# Fitting a minibinder to a loop-rich enterococcal surface

An exposed loop poses a mixed chemical problem: its backbone needs hydrogen-bond partners to replace displaced water, while neighbouring hydrophobic and charged side chains each need suitable company. That is the situation at this site on a phosphoribosyltransferase domain-containing protein from Enterococcus.

Target sequence: MLNNRALFEYSDGFQEWIEFFKFKGDYQRRFAFSTELKEALSAYPHYTICPLPLSEERFGDRGFNQVSACLDAAGVTYFPLLKRKRHDTPQAGKKREERLQLQQPFEMAPDGKKMRASKVLLVDDVYTTGRTLFHAADCLLENGFTTVKSLTFAR

Starting 65-residue minibinder: MTIDELQAETNRLQAILVKEAPPEVQPGFDWSEDDAEKFKSEEGKELFRKFLRLYEELFDKLAAQ

Predicted structure:
Amino acid sequence: MLNNRALFEYSDGFQEWIEFFKFKGDYQRRFAFSTELKEALSAYPHYTICPLPLSEERFGDRGFNQVSACLDAAGVTYFPLLKRKRHDTPQAGKKREERLQLQQPFEMAPDGKKMRASKVLLVDDVYTTGRTLFHAADCLLENGFTTVKSLTFAR
Amino acid sequence: MTIDELQAETNRLQAILVKEAPPEVQPGFDWSEDDAEKFKSEEGKELFRKFLRLYEELFDKLAAQ
């Protein structure tokens, strides 16, 4: 089971923040809880901070990764160890490739392949079922990382 | 520098750079040495280059532990 900590409950207030930040593009809201984020991260000394990656499609639509934007605003150094697998396959292979993507959507980014036996803290915005975080953690563990925990903004 | 010292200093520099970086150096772009030339002041360029050097050192030390 992945050890996860959430900063906040998923309240009406948090839902409003997400709507303005992610949907309405109110980029200044990336600073909203920088103090709380830095305080929570102080519990993870010597952990490599790794935000969950956004797909190229989602990045093109949104224009920023919401997790890394908040880490940037808090002045937190992070390392993009993972990337999402691409879906570019022939039409017949698309359905098969999509099924494989749903089983494990992540792969190691080039910098992540250089890192061994490091402690990683995965960071994401909302913990719901934990499936995405479990897949990210499994990718890291299969590639030689020994300790993986997660931190989310809400749950 | 130790990991603790590197983490503290890269965090400090990143906080400054996030607020002072020009629009061309936005979140969603991987910061690289080429981005230093987008800063208008020599002070900004120096801070950015220092960040990149310490970031690489921190990465190497975290990878080695």

All structures and binding changes here are computed, and none is confirmed by experiment.

Binder helix 1 lies along target D72 and the G75–T77 stretch, while helix 4 covers target F79 and reaches K114 and M115. Each candidate is built from, and compared with, the best design so far, called the template.

## Candidate 1: N11D

The binder bearing N11D is predicted to engage the target less tightly than the template does. In helix 1, N11 rests against target G75 and hydrogen-bonds to the side chain and backbone of T77. The mutant has no reliable pose, so a cost from exchanging the amide for a charge is only an inference. N11 stays.

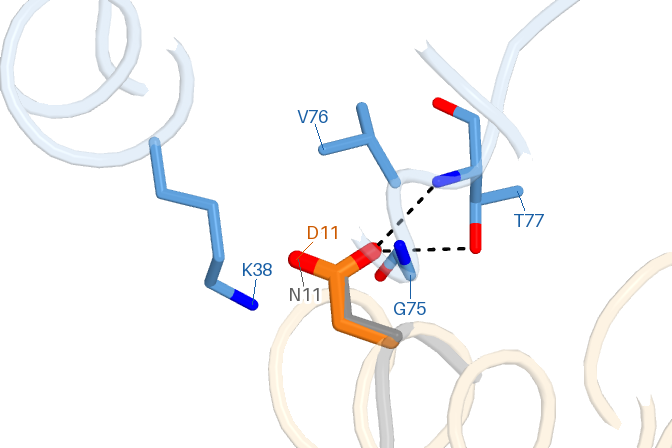
N11D near target K38, G75, V76 and T77, with the old side chain gray, the new one orange and the target's residues blue. Here and below, any dashes link polar atoms that lie close in one sampled model; some don't hold up in repeat predictions, and the text doesn't count them.

## Candidate 2: W31Y

Carrying W31Y, the binder is expected to bind as before. The loop tryptophan makes no lasting target contact, and tyrosine only grazes target D72 and Y78. Elsewhere, binder L62 gains a hydrogen bond while Q14 loses one. The template is unchanged.

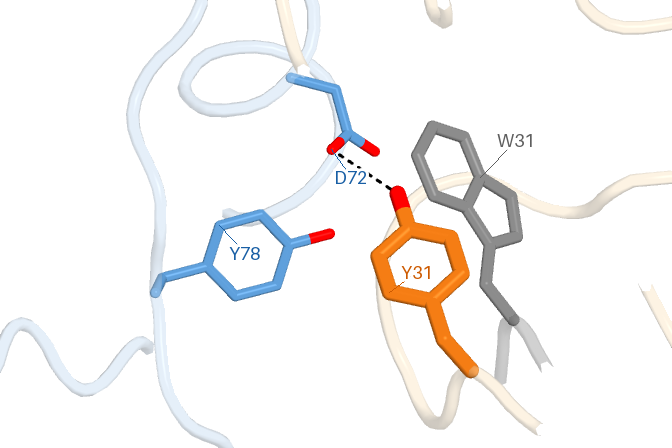
W31Y with target D72 and Y78.

## Candidate 3: Q14K

Q14K is expected to strengthen the complex. The helix 1 glutamine hydrogen-bonds to target D72, T77 and the V76 backbone. Lysine keeps the V76 bond, lies along D72, G75 and V76, and forms a salt bridge with D72. Charge pairing probably outweighs the lost T77 bonding and some lost packing near the binder's ends. This becomes the template.

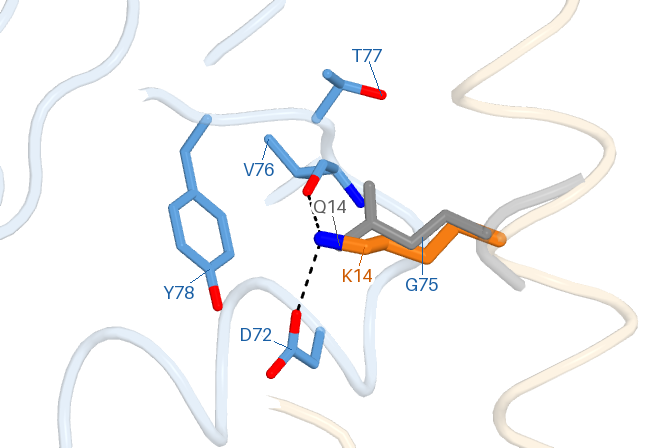
Q14K with target D72 and G75 through Y78.

## Candidate 4: F51R

After F51R, the binder shows a predicted loss in affinity. Either side chain at this helix 4 position only brushes target T77, but binder T10 stops packing against T77 and N11 loses hydrogen bonds to it. Despite new contacts elsewhere, replacing the ring with a charge may disturb how helix 1 sits. F51 stays.

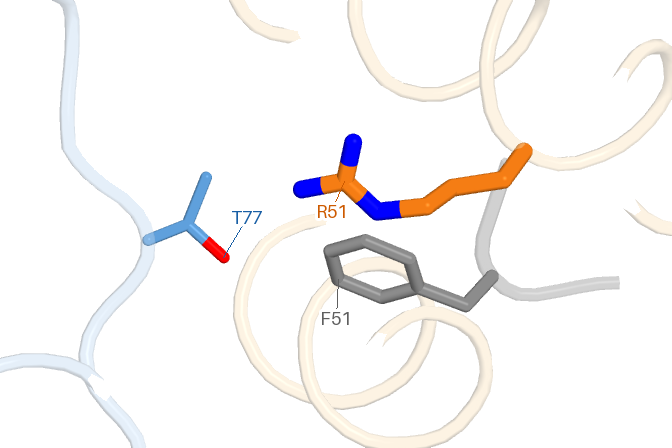
F51R with target T77.

## Candidate 5: N11D and W31Y

Given N11D and W31Y together, the variant is expected to surpass the template in binding. Binder D11 maintains the hydrogen bonding to target T77 and adds packing against G75, while binder Q7 gains a bond to the T77 backbone. Y31 has no persistent target contact.

Neither mutation helps alone in the starting design, but K14 is now present too, so the gain could reflect the pairing, the background or both. Both mutations enter the template.

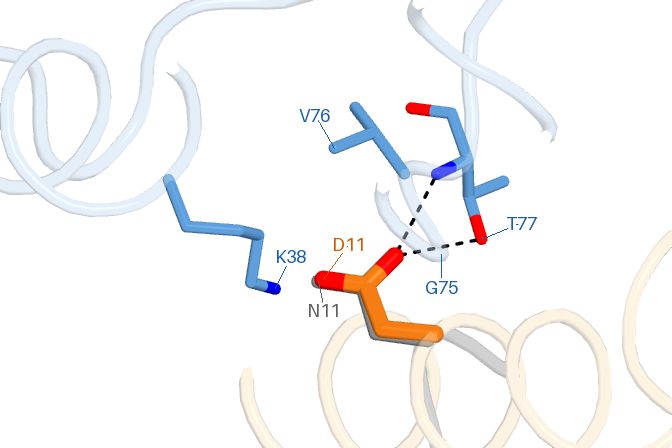
N11D with target K38, G75, V76 and T77.

## Candidate 6: D11N and Y55K

With D11N and Y55K, the modelled grip is about the same. N11 retains most of aspartate's contacts. In helix 4, K55 mimics tyrosine, lying against target T77 and F79 and hydrogen-bonding to the Y78 backbone, as a long chain with a donor tip can. The mutations might each be neutral or might cancel out. Neither is kept.

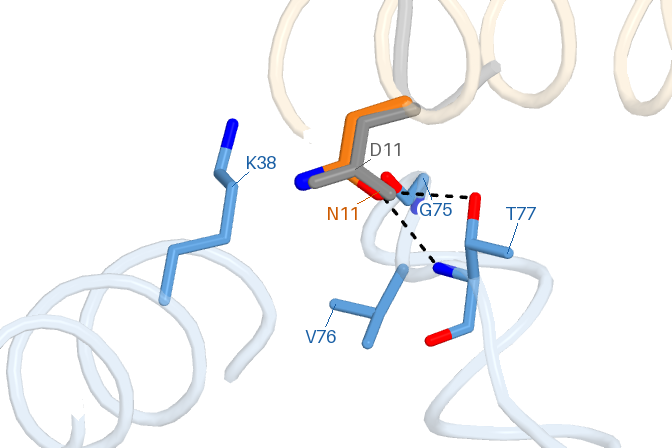
D11N with target K38, G75, V76 and T77.

## Candidate 7: D4H

The D4H binder is predicted to engage the target about as tightly as the template. Early in helix 1, D4 hydrogen-bonds to target H46, whereas histidine finds no stable partner. That bond apparently contributes little, perhaps because water competes for it. D4 stays.

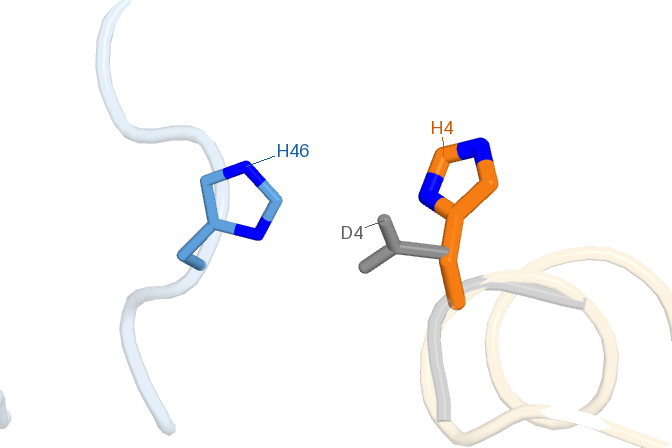
D4H with target H46.

## Candidate 8: K14M

Carrying K14M, the binder is expected to bind far less readily. Methionine has similar reach to lysine but cannot supply the salt bridge to target D72 or donate a hydrogen bond to the V76 backbone. No dependable pose emerges, yet the result suggests that lysine's charged tip matters more than its length. K14 stays.

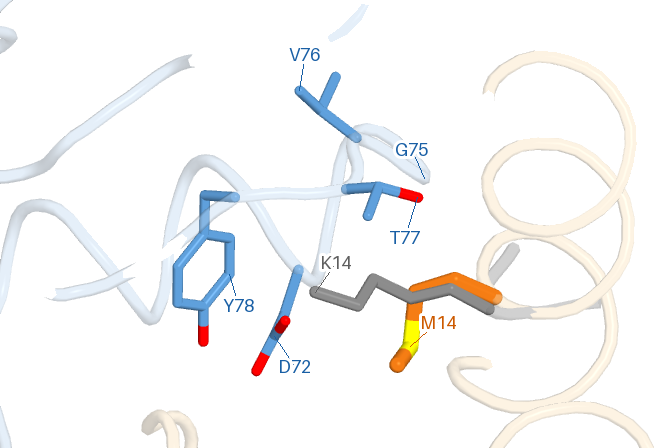
K14M with target D72 and G75 through Y78.

## Candidate 9: T10S

T10S is expected to weaken the complex. In helix 1, both threonine and serine touch target T77 and hydrogen-bond to it, so the contacts do not explain the loss. Threonine's methyl may improve the fit or orient the hydroxyl. The mutation is dropped.

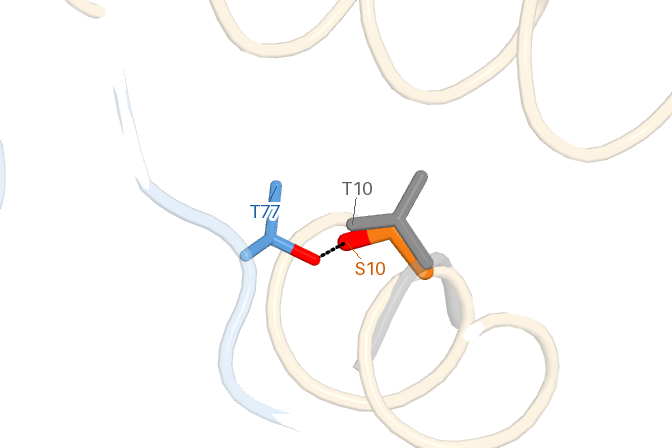
T10S with target T77.

## Candidate 10: T10H

After T10H, computed affinity falls below the template's. Histidine preserves the packing and hydrogen bond with target T77, but binder Q7, D11 and Y55 each lose an interaction with that residue. The larger ring plausibly displaces its neighbours. T10 stays.

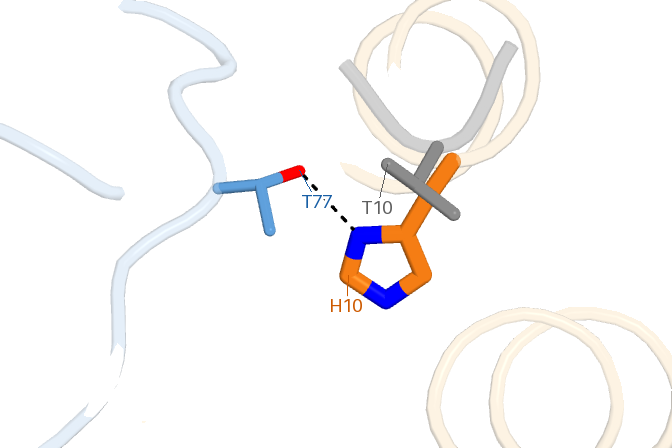
T10H with target T77.

## Candidate 11: A63D

Given A63D, the variant is expected to fall far short of the template in binding. Near the end of helix 4, A63 only skims target K114, M115 and R116. Those basic neighbours might seem to invite aspartate, but the mutant cannot be placed reliably. Limited room or aspartate's poor helix propensity could be responsible. A63 stays.

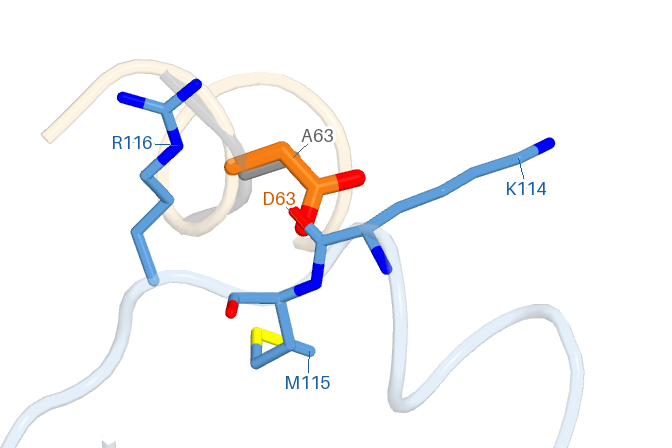
A63D laid onto the earlier design's pose, with target K114, M115 and R116.

## Candidate 12: A63Y

With A63Y, the predicted grip is far worse. Alanine's light contact with target K114 through R116 again gives way to an uncertain pose. Since an acid and an aromatic both fare badly, small size or alanine's helix preference is a likelier explanation than charge alone. The template is unchanged.

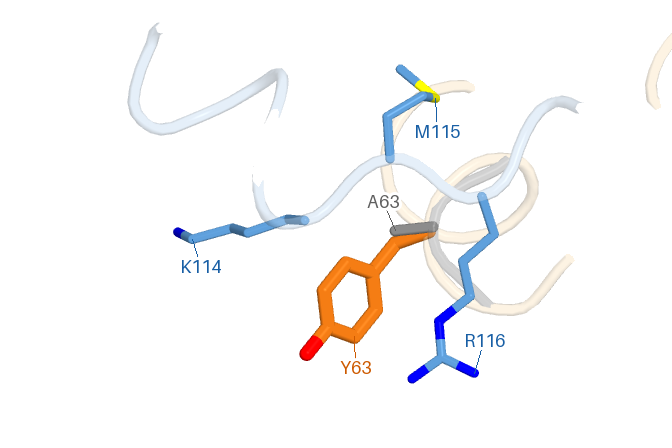
A63Y laid onto the earlier design's pose, with target K114, M115 and R116.

## Candidate 13: Q7Y

The binder bearing Q7Y is predicted to engage the target more tightly than the template does. This helix 1 position trades a hydrogen bond with the target's T77 backbone for packing against T77 and F79. Covering nonpolar surface with a ring seems worth more here than the polar bond. Y7 joins the template.

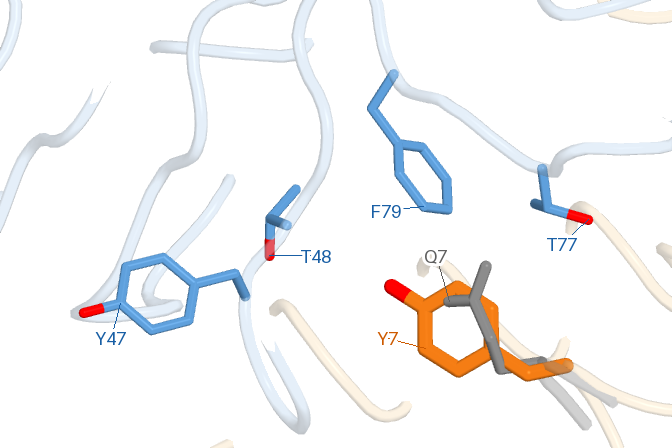
Q7Y with target Y47, T48, T77 and F79.

## Candidate 14: Y55R

Carrying Y55R, the binder is expected to bind less readily. Arginine reproduces tyrosine's contacts with target T77, Y78 and F79. However, while the start of helix 1 gains contacts with target H46 and Y47, binder Y7 leaves target F79 and binder V18 leaves target F31 and A73.

That lost packing may be the cost. Charge alone is a doubtful explanation, since lysine is tolerated here in candidate 6, albeit alongside D11N and without Y7. Y55 stays.

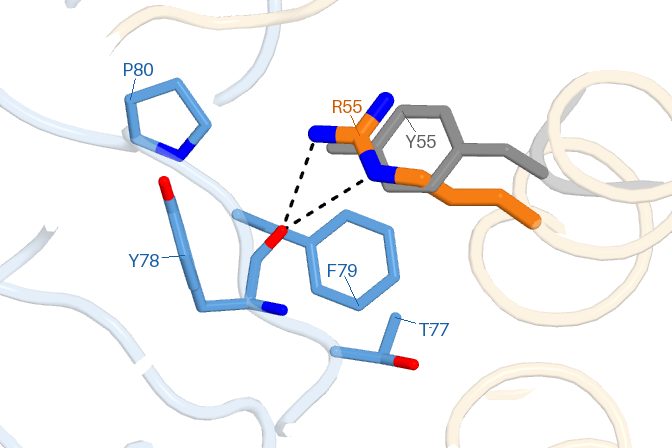
Y55R with target T77, Y78, F79 and P80.

## Candidate 15: T10I

T10I is expected to weaken the complex severely, and no trustworthy pose results. Isoleucine keeps threonine's branching but lacks the hydroxyl that bonds to target T77. Taken with serine and histidine, this suggests that the position needs both hydrogen bonding and threonine's shape. T10 stays.

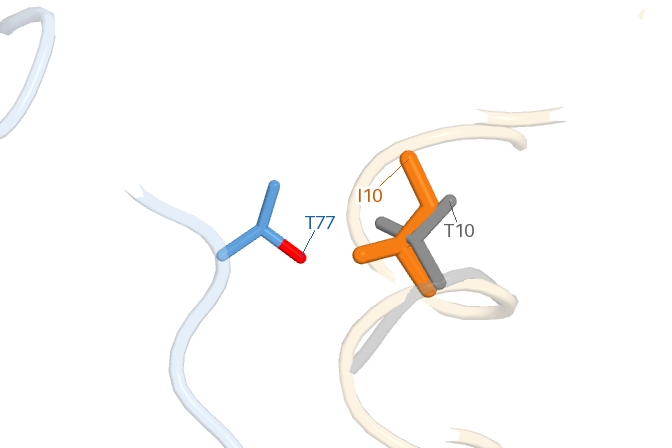
T10I laid onto the earlier design's pose, with target T77.

## Candidate 16: G28Y

After G28Y, the binder shows a predicted gain in affinity. The helix 2 glycine grazes target D72 and Y78, and tyrosine makes no consistent target contact, so the benefit looks indirect. Binder Q26 now hydrogen-bonds to target R30, binder P27 settles against target Y27, and binder Y31 hydrogen-bonds to target D72. Replacing a flexible glycine may steady or reposition this segment. Y28 is kept.

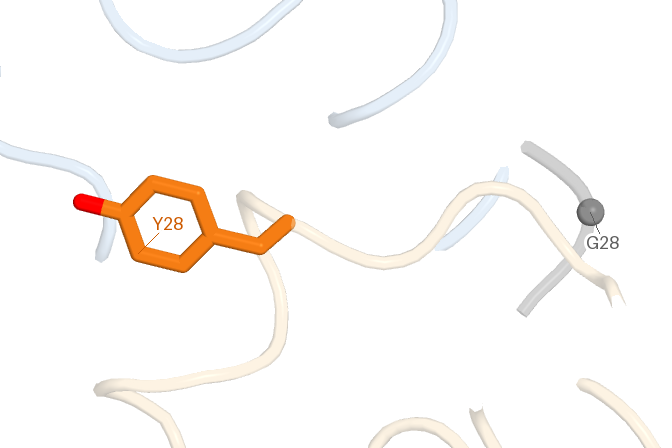
G28Y with the old binder laid onto the new pose and no target residue close enough to draw.

## The resulting design: Q7Y, N11D, Q14K, G28Y and W31Y

Candidate 16 is the best overall, with a confidently modelled interface and far better predicted binding than the start.

Final sequence: MTIDELYAETDRLKAILVKEAPPEVQPYFDYSEDDAEKFKSEEGKELFRKFLRLYEELFDKLAAQ

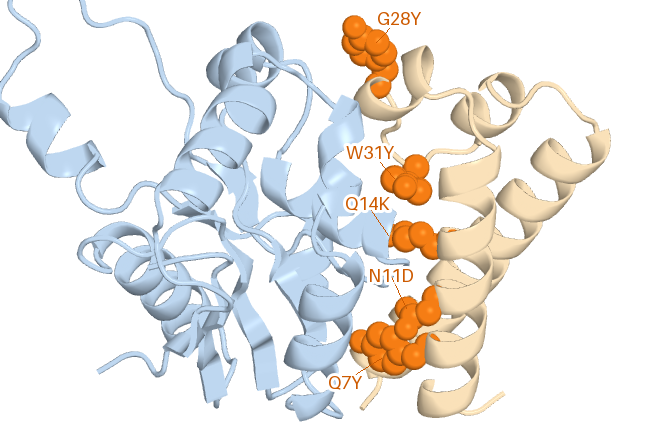
The final complex, with the target pale blue, the binder pale orange and side chains that differ from the start as orange spheres.

## What this target wants from a binder

The predictions favor a helix 1 that surrounds target T77, with an aromatic at binder position 7, threonine at 10 and a compact hydrogen-bonding residue at 11, where aspartate's value depends on context. Lysine at 14 supplies the partner for target D72.

On helix 4, the models retain binder Y55, L58, F59 and L62 as a largely hydrophobic cover for target F79, with a small alanine at 63. Tyrosine at 28 appears to help binder Q26, P27 and Y31 reach the target.

They disfavor methionine at 14, serine, histidine or isoleucine at 10, arginine at 51 or 55, and acid or bulk at 63, even where a replacement keeps its own contacts or the original hardly meets the target.